# Side-chain changes in a minibinder against a Haloprofundus cupin

The target was a cupin domain-containing protein from Haloprofundus.

Target sequence: MYSRINLADVDAHEADVADAHVKPVGYHLRPAQMRPNVWTFERGESTPSHYQEQQEELYAVLDGRFEFRIEDETLELVPDDYVVVEPQARRRLTAVESGTVLVVGAPNVKDDGVVLDEE

Starting binder sequence: LKKEDLTPEELAALRKVENWVGQGEFYAGPLGELKKKQDAIADYIETDEASLEKVIELIVKYAEELKESKEAYELFLDFAEDVEEFEELRKAR

In silico complex, binder last:
Amino acid sequence: MYSRINLADVDAHEADVADAHVKPVGYHLRPAQMRPNVWTFERGESTPSHYQEQQEELYAVLDGRFEFRIEDETLELVPDDYVVVEPQARRRLTAVESGTVLVVGAPNVKDDGVVLDEE
Amino acid sequence: LKKEDLTPEELAALRKVENWVGQGEFYAGPLGELKKKQDAIADYIETDEASLEKVIELIVKYAEELKESKEAYELFLDFAEDVEEFEELRKAR
């Protein structure tokens, strides 16, 4: 068995923790082990600084250009860059140019992200 | 609720419900409301007080509250089918 969508058929929705939008790929595909979503950013938009309690996350840049702060390191990411981030690592993703990022978390556990209030 | 006490069929049905709530994340608006309602039902069905009658009552109430958003409503109805499957299996025992 399988499930399939095309991103063109998925609407983006406002995120409540970031100035960005999310295409809810996971709600529509319903994978058992993964939480896939596609985040869309306008230039300058950013996730909060955060970490995951259990989920390892794969980030794949589909379009645009991003600055990815992971702990004390900062990466510049372009389309076809892939980064795996361990659960405990603090991270923040910022769009330098408008774009989209696929983020796949595993295992599929609710409320796993922890937003850090420090600015 | 102890997962070790569930039959394989009950466990599979519960995992479908858990997969739904695992997909809910950082949404504002109607999908944020969907997440809250899914979380509430999922938490309820794992209590010792859970009953099929109350679950159905929550499903009907929450579907009405979500009806103005086609996407949230349809996702909720699909979720509700998975919840009902789990509760029907448990009740049959």
């Amino acid at each position: 068995m399988y499930s399939r969508i095309n991103l063109a058929d998925v609407d983006a929705h406002e995120a409540d923790v970031a100035d960005a939008h999310v295409k809810p790929v996971g709600y529509h595909l319903r994978p058992a082990q993964m939480r896939p979503n596609v985040w869309t950013f306008e230039r300058g938009e950013s996730t909060p600084s955060h970490y995951q309690e259990q989920q390892e996350e794969l980030y794949a840049v589909l379009d645009g250009r991003f600055e990815f702060r992971i702990e004390d390191e900062t990466l510049e990411l372009v389309p076809d860059d892939y980064v795996v981030v361990e659960p405990q690592a603090r991270r923040r993703l910022t769009a330098v140019e408008s774009g989209t990022v696929l983020v796949v978390g595993a295992p599929n556990v609710k409320d796993d992200g922890v937003v850090l209030d420090e600015e | 609720l102890k997962k070790e006490d569930l039959t394989p069929e009950e466990l599979a049905a519960l995992r479908k419900v858990e997969n739904w709530v695992g997909q809910g994340e950082f949404y504002a608006g109607p999908l944020g409301e969907l997440k809250k309602k899914q979380d509430a039902i999922a938490d309820y069905i794992e209590t010792d007080e859970a009953s099929l009658e109350k679950v159905i009552e929550l499903i009907v109430k929450y579907a009405e509250e979500l009806k103005e958003s086609k996407e949230a409503y349809e996702l909720f109805l699909d979720f509700a089918e998975d919840v009902e499957e789990f509760e029907e299996l448990r009740k049959a025992r």

Every structure and binding effect described here was computed, and none was measured.

## Helix 2 and the loop leading into it

The first candidate carried L34W in binder helix 2. Judged against the starting design, our initial template, it conferred essentially no change in predicted binding. Tryptophan lay against target Y27 just as leucine had, so the larger ring found no new partner. A few contacts shifted elsewhere, and L34 was retained.

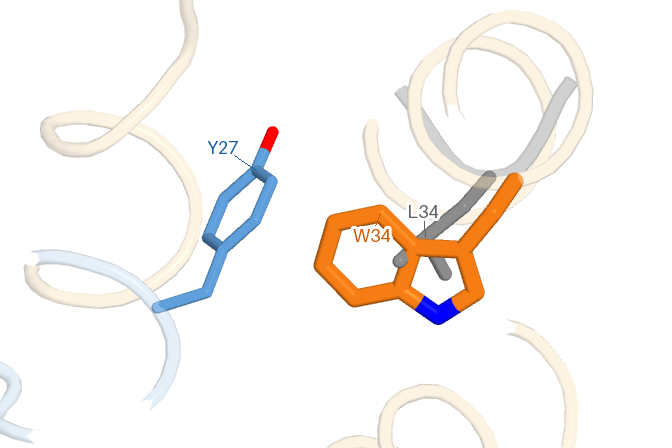
L34W beside target Y27, with the old side chain in gray, the new one in orange and target residues in blue. In every panel, a dashed line is a polar contact in that particular model; the text goes by what most predictions agree on, which may be fewer bonds.

Checked in silico, E25I with K35R looked like a downgrade. Isoleucine touched target V22, R35 and W39 but gave up the glutamate's salt bridge to target R35, while the new arginine preserved the lysine's pairing with target D111. The lost bridge seemed the likelier cost, although the mutations were not tested separately.

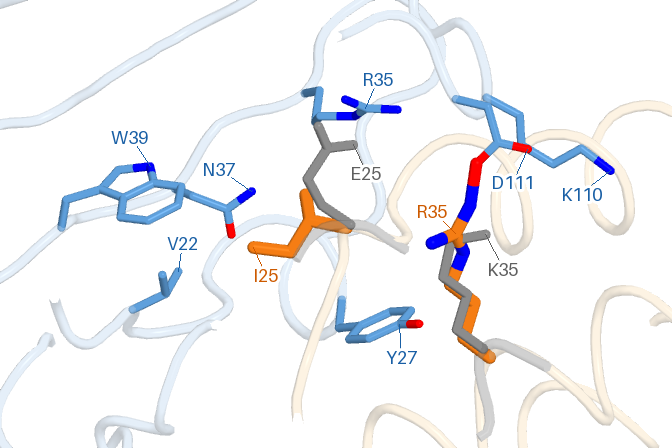
E25I and K35R with target V22, R35, W39 and D111.

In the model, F26H, Q38F and L75E together made the binder far less sticky. Binder F26 had rested on target V17, binder Q38 had grazed target Y27, and binder L75 had covered target Y27 and H28. The candidate could not be placed reliably, leaving no new contacts to inspect. Putting a carboxylate where leucine had met aromatic rings was one plausible penalty.

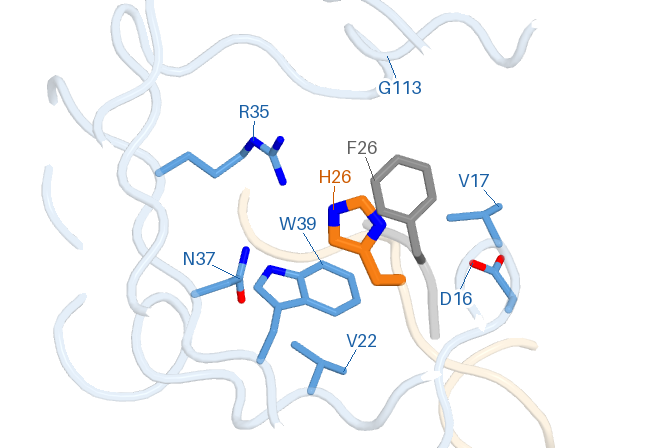
F26H with target D16, V17 and W39.

## The end of helix 1 and the adjoining loop

Relative to the template, Q23K at the end of helix 1 diminished predicted binding. Glutamine had hydrogen-bonded to target N108 and the backbone of target M34. Lysine lost both partners, instead bonding to the backbone of target P31 and lying against target R30. A positive charge beside that arginine may have made this a poor exchange.

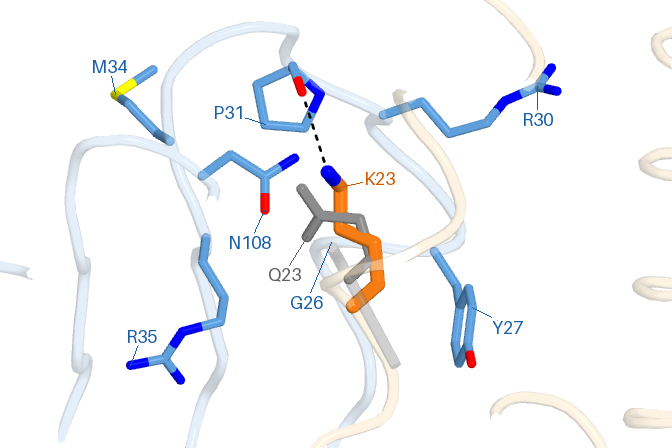
Q23K among target R30, P31, M34 and N108.

The loop mutations G24A, E25A and F26Y came out of the calculation as a step down. Binder A24 gained contact with target Y27 and a backbone hydrogen bond to target R35, and binder Y26 did much what phenylalanine had done. Alanine at binder position 25, however, scarcely reached the target. Suspicion again fell on the missing salt bridge to target R35.

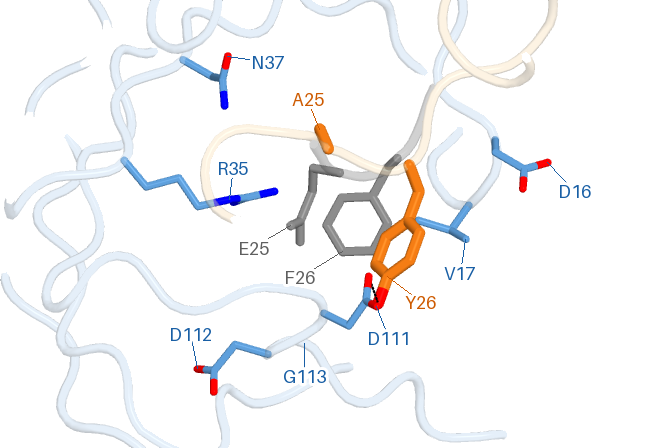
F26Y and E25A with target D16, V17, R35 and N37.

N19P left the modelled binder about as sticky as before. Proline preserved the contact with target A32 and the main-chain hydrogen bond to target N108, and added contact with target R30. Small gains and losses elsewhere apparently balanced, and the template kept its asparagine.

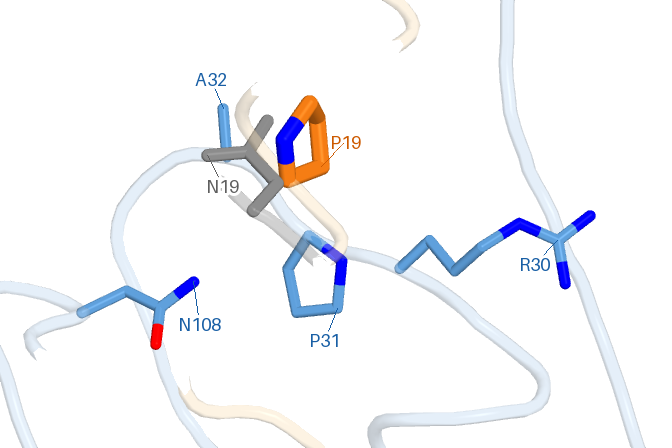
N19P near target R30, A32 and N108.

Compared with the template, V21D, Q38W and D43G greatly weakened predicted binding. The salt bridge to target K110 effectively moved from binder position 43 to 21, while the tryptophan found no lasting partner. Replacing a hydrophobic valine with a charge, or putting flexible glycine into helix 2, could have unsettled the binder, but the blame could not be divided.

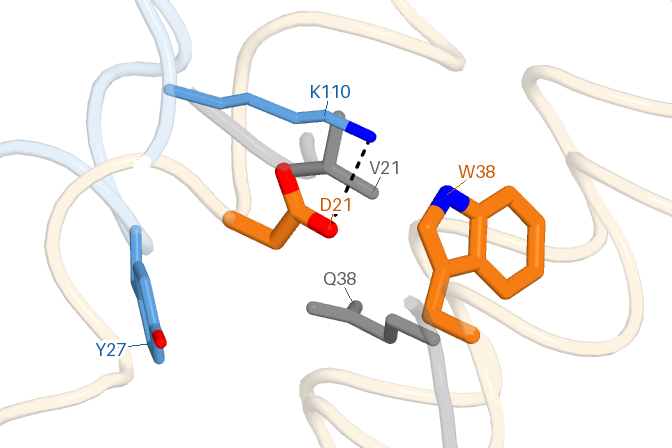
V21D and Q38W with target Y27 and K110.

Evaluated computationally, Q23Y looked like a major upgrade. Tyrosine gave up the glutamine's hydrogen bonds to target M34 and N108, but packed across target G26, Y27, R30, P31 and N108 and bonded to the backbone of target R30 and P31. Unlike lysine, it offered a broad, uncharged ring with a polar tip, which probably suited a site lined with both side chains and exposed backbone. This candidate became the template.

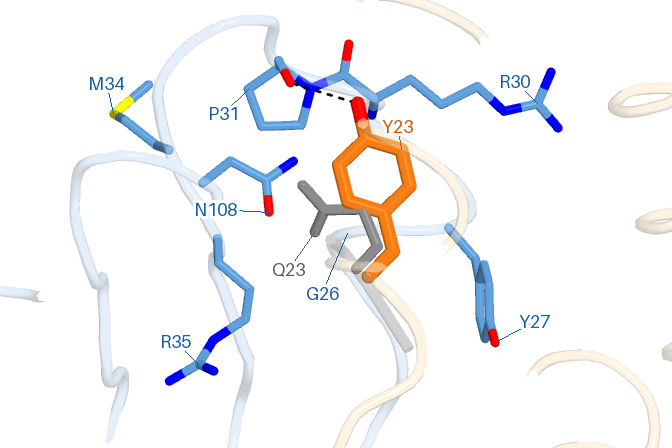
Q23Y among target G26, Y27, R30, P31 and N108.

On this new background, N19P with A28M rendered the binder much less sticky in the prediction. Methionine kept the backbone pairing with target E14 and extended its packing from target D16 to E14 and A15. Proline had been tolerated earlier, but the binder's N19 side chain now hydrogen-bonded to target A32 and N108, which proline could not reproduce. That loss, the bulkier loop residue, or the loss of binder D39's bridge to target K110 might have been responsible.

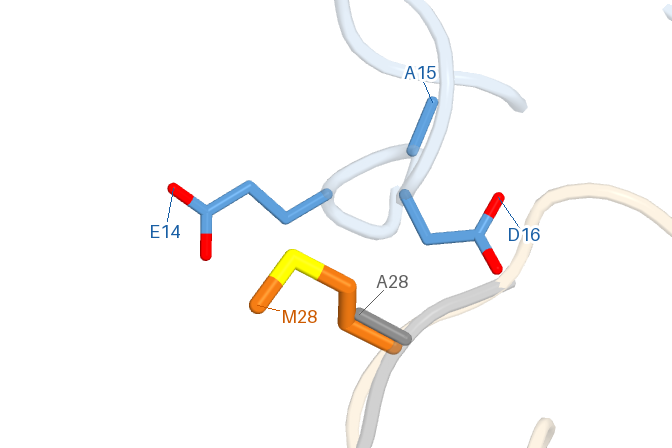
A28M alongside target E14, A15 and D16.

Set against the template, F26P with A50V improved predicted binding, and both were carried forward. Proline no longer reached target W39 but kept the contact with target V17 and the backbone pairing with target D16. Nearby, the main chain of binder residues 22 to 24 gained hydrogen bonds to target R35 and N37. Proline's restricted geometry may have helped shape this turn. Binder position 50 had no stable target contact before or after, though an indirect contribution remained possible.

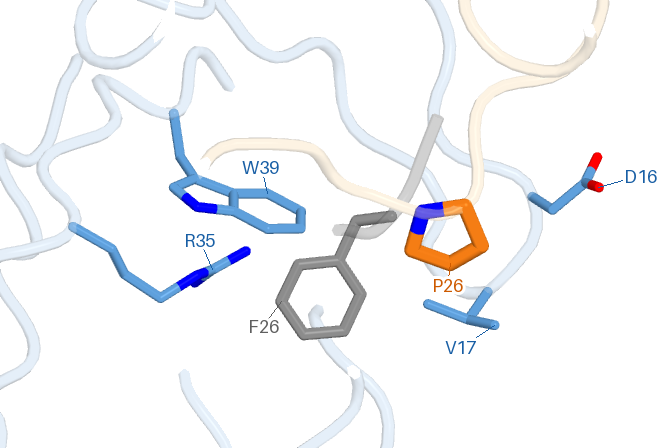
F26P with target D16, V17, R35 and W39.

## The flanks of helices 1 and 2

In silico, A40E in helix 2 appeared to be a downgrade. Neither alanine nor glutamate engaged the target consistently, so local contacts did not explain the result. Elsewhere, binder R15 lost its hydrogen bond to the backbone of target N108.

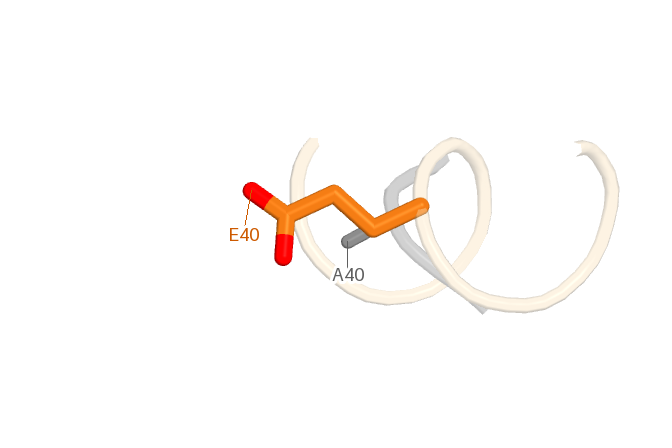
A40E, with no target residue near enough to be drawn.

R15Y in helix 1 was predicted to make the binder far less sticky. Arginine had reached the backbone of target N108, whereas tyrosine made no persistent contact, and binder N19 also lost a hydrogen bond to that target residue. A long, flexible hydrogen-bond donor seemed to support this polar edge in a way the stiff ring could not.

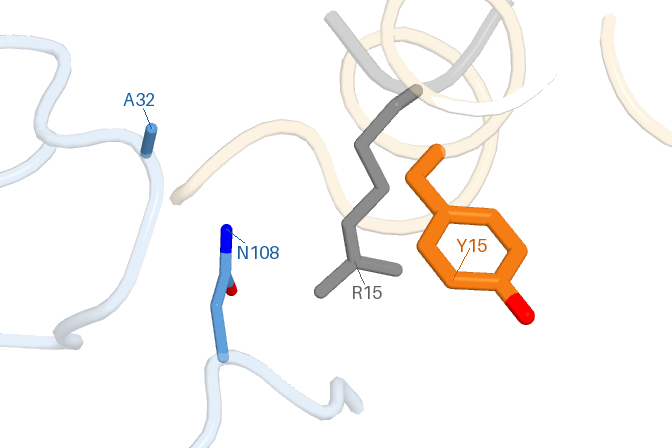
R15Y with target A32 and N108.

## Helix 4 and the central contacts

Judged against the template, E71Q with D78E sharply reduced computed binding. Binder Q71 kept the hydrogen bond to target H13 while removing a negative charge near target D11. Binder E78 still formed a salt bridge with target R30 but no longer packed against it as aspartate had. The longer acid may have fitted less snugly, yet these modest changes hardly explained so large a drop.

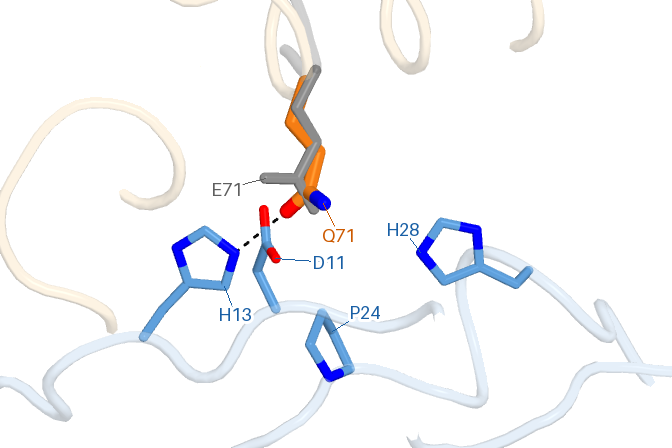
E71Q near target D11, H13 and H28.

When modelled, E25N, Y27I and L75F looked like a severe downgrade. Binder E25 had paired with target R35 and hydrogen-bonded to target N37, binder Y27 had lain on target H13 and V22, and binder L75 had met the target's own Y27. No dependable arrangement of the complex emerged, so the lost charge, the lost loop ring and the extra bulk in helix 4 all remained suspects.

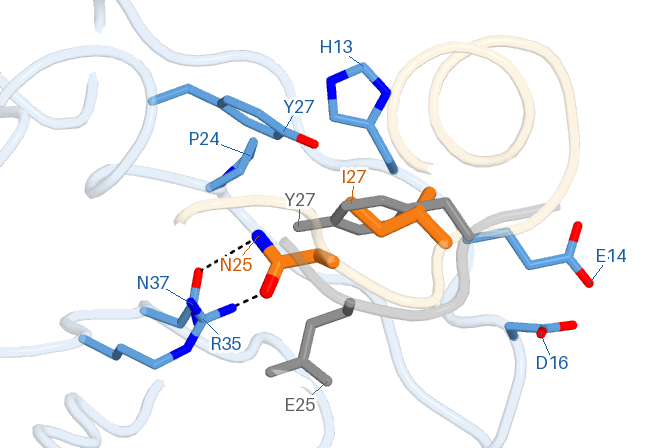
Y27I and E25N with target H13, P24, R35 and N37.

Y27F, Q38M and E71V together made the binder stickier in the model, and all entered the template. Phenylalanine kept the contacts with target H13 and V22 and added target P24. Methionine settled against target Y27, which glutamine had only brushed. Valine surrendered the hydrogen bond to target H13 but removed the like charge near target D11. Better nonpolar packing and less repulsion were both plausible, with no single mutation shown to be responsible.

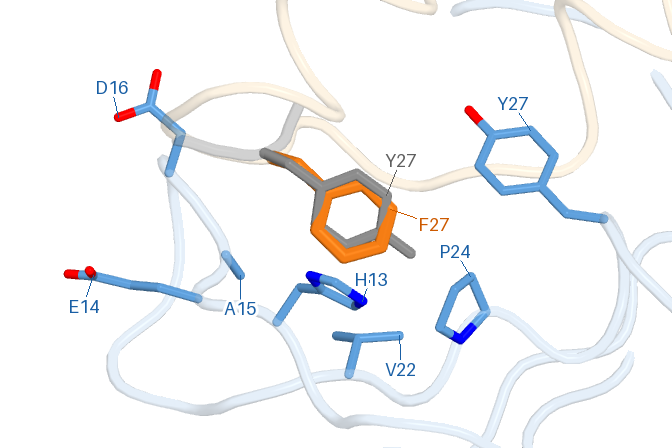
Y27F with target H13, V22 and P24.

Against that template, Y23L lowered predicted binding and was not kept. Leucine touched the same target residues as tyrosine and retained the main-chain bond to target N37, but could not hydrogen-bond to the backbone of target R30 and P31. Hydrophobic filling alone therefore seemed unable to replace the ring and its hydroxyl.

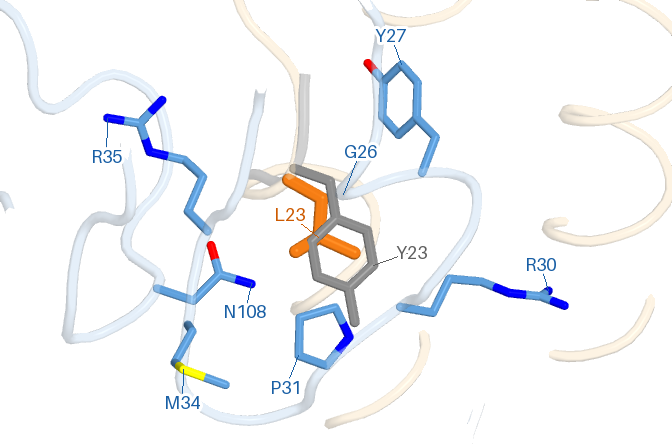
Y23L among target Y27, R30, P31 and N108.

## The interface as a whole

The best design carried Q23Y, F26P, Y27F, Q38M, A50V and E71V, and its predicted binding was far better than that of the start, with a confidently modelled interface.

Final binder sequence: LKKEDLTPEELAALRKVENWVGYGEPFAGPLGELKKKMDAIADYIETDEVSLEKVIELIVKYAEELKESKVAYELFLDFAEDVEEFEELRKAR

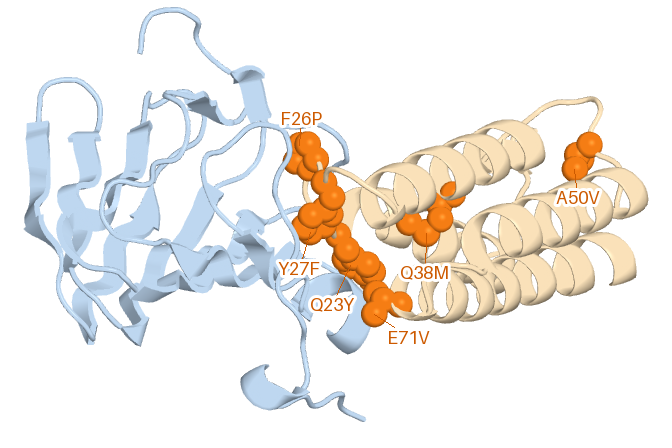
The final complex, with the target in pale blue, the binder in pale orange and side chains that differ from the start as orange spheres.

The predictions most clearly favored tyrosine at binder position 23, where it combined broad packing with hydrogen bonds to the target backbone; glutamine, lysine and leucine all fared worse. They also favored arginine over tyrosine at binder position 15, working alongside binder N19 at target N108.

In the binder loop, the favored arrangement had glutamate at 25 facing target R35, proline at 26, phenylalanine at 27 and a small alanine at 28, with the main chain paired to target E14 and D16. Hydrophobic binder residues W20, L34, M38 and L75 gathered around target Y27. Complementary charges completed the interface: binder D78 met target R30, binder D39 and D43 met target K110, and binder K35 met target D111. These preferences were less certain, since they rested mostly on combined mutations or retained contacts.

The predictions argued against removing the acid at binder position 25, adding one at 40, or losing the hydrogen bonds from positions 15 and 23. Extra bulk alone, as at binder position 34, brought no expected benefit.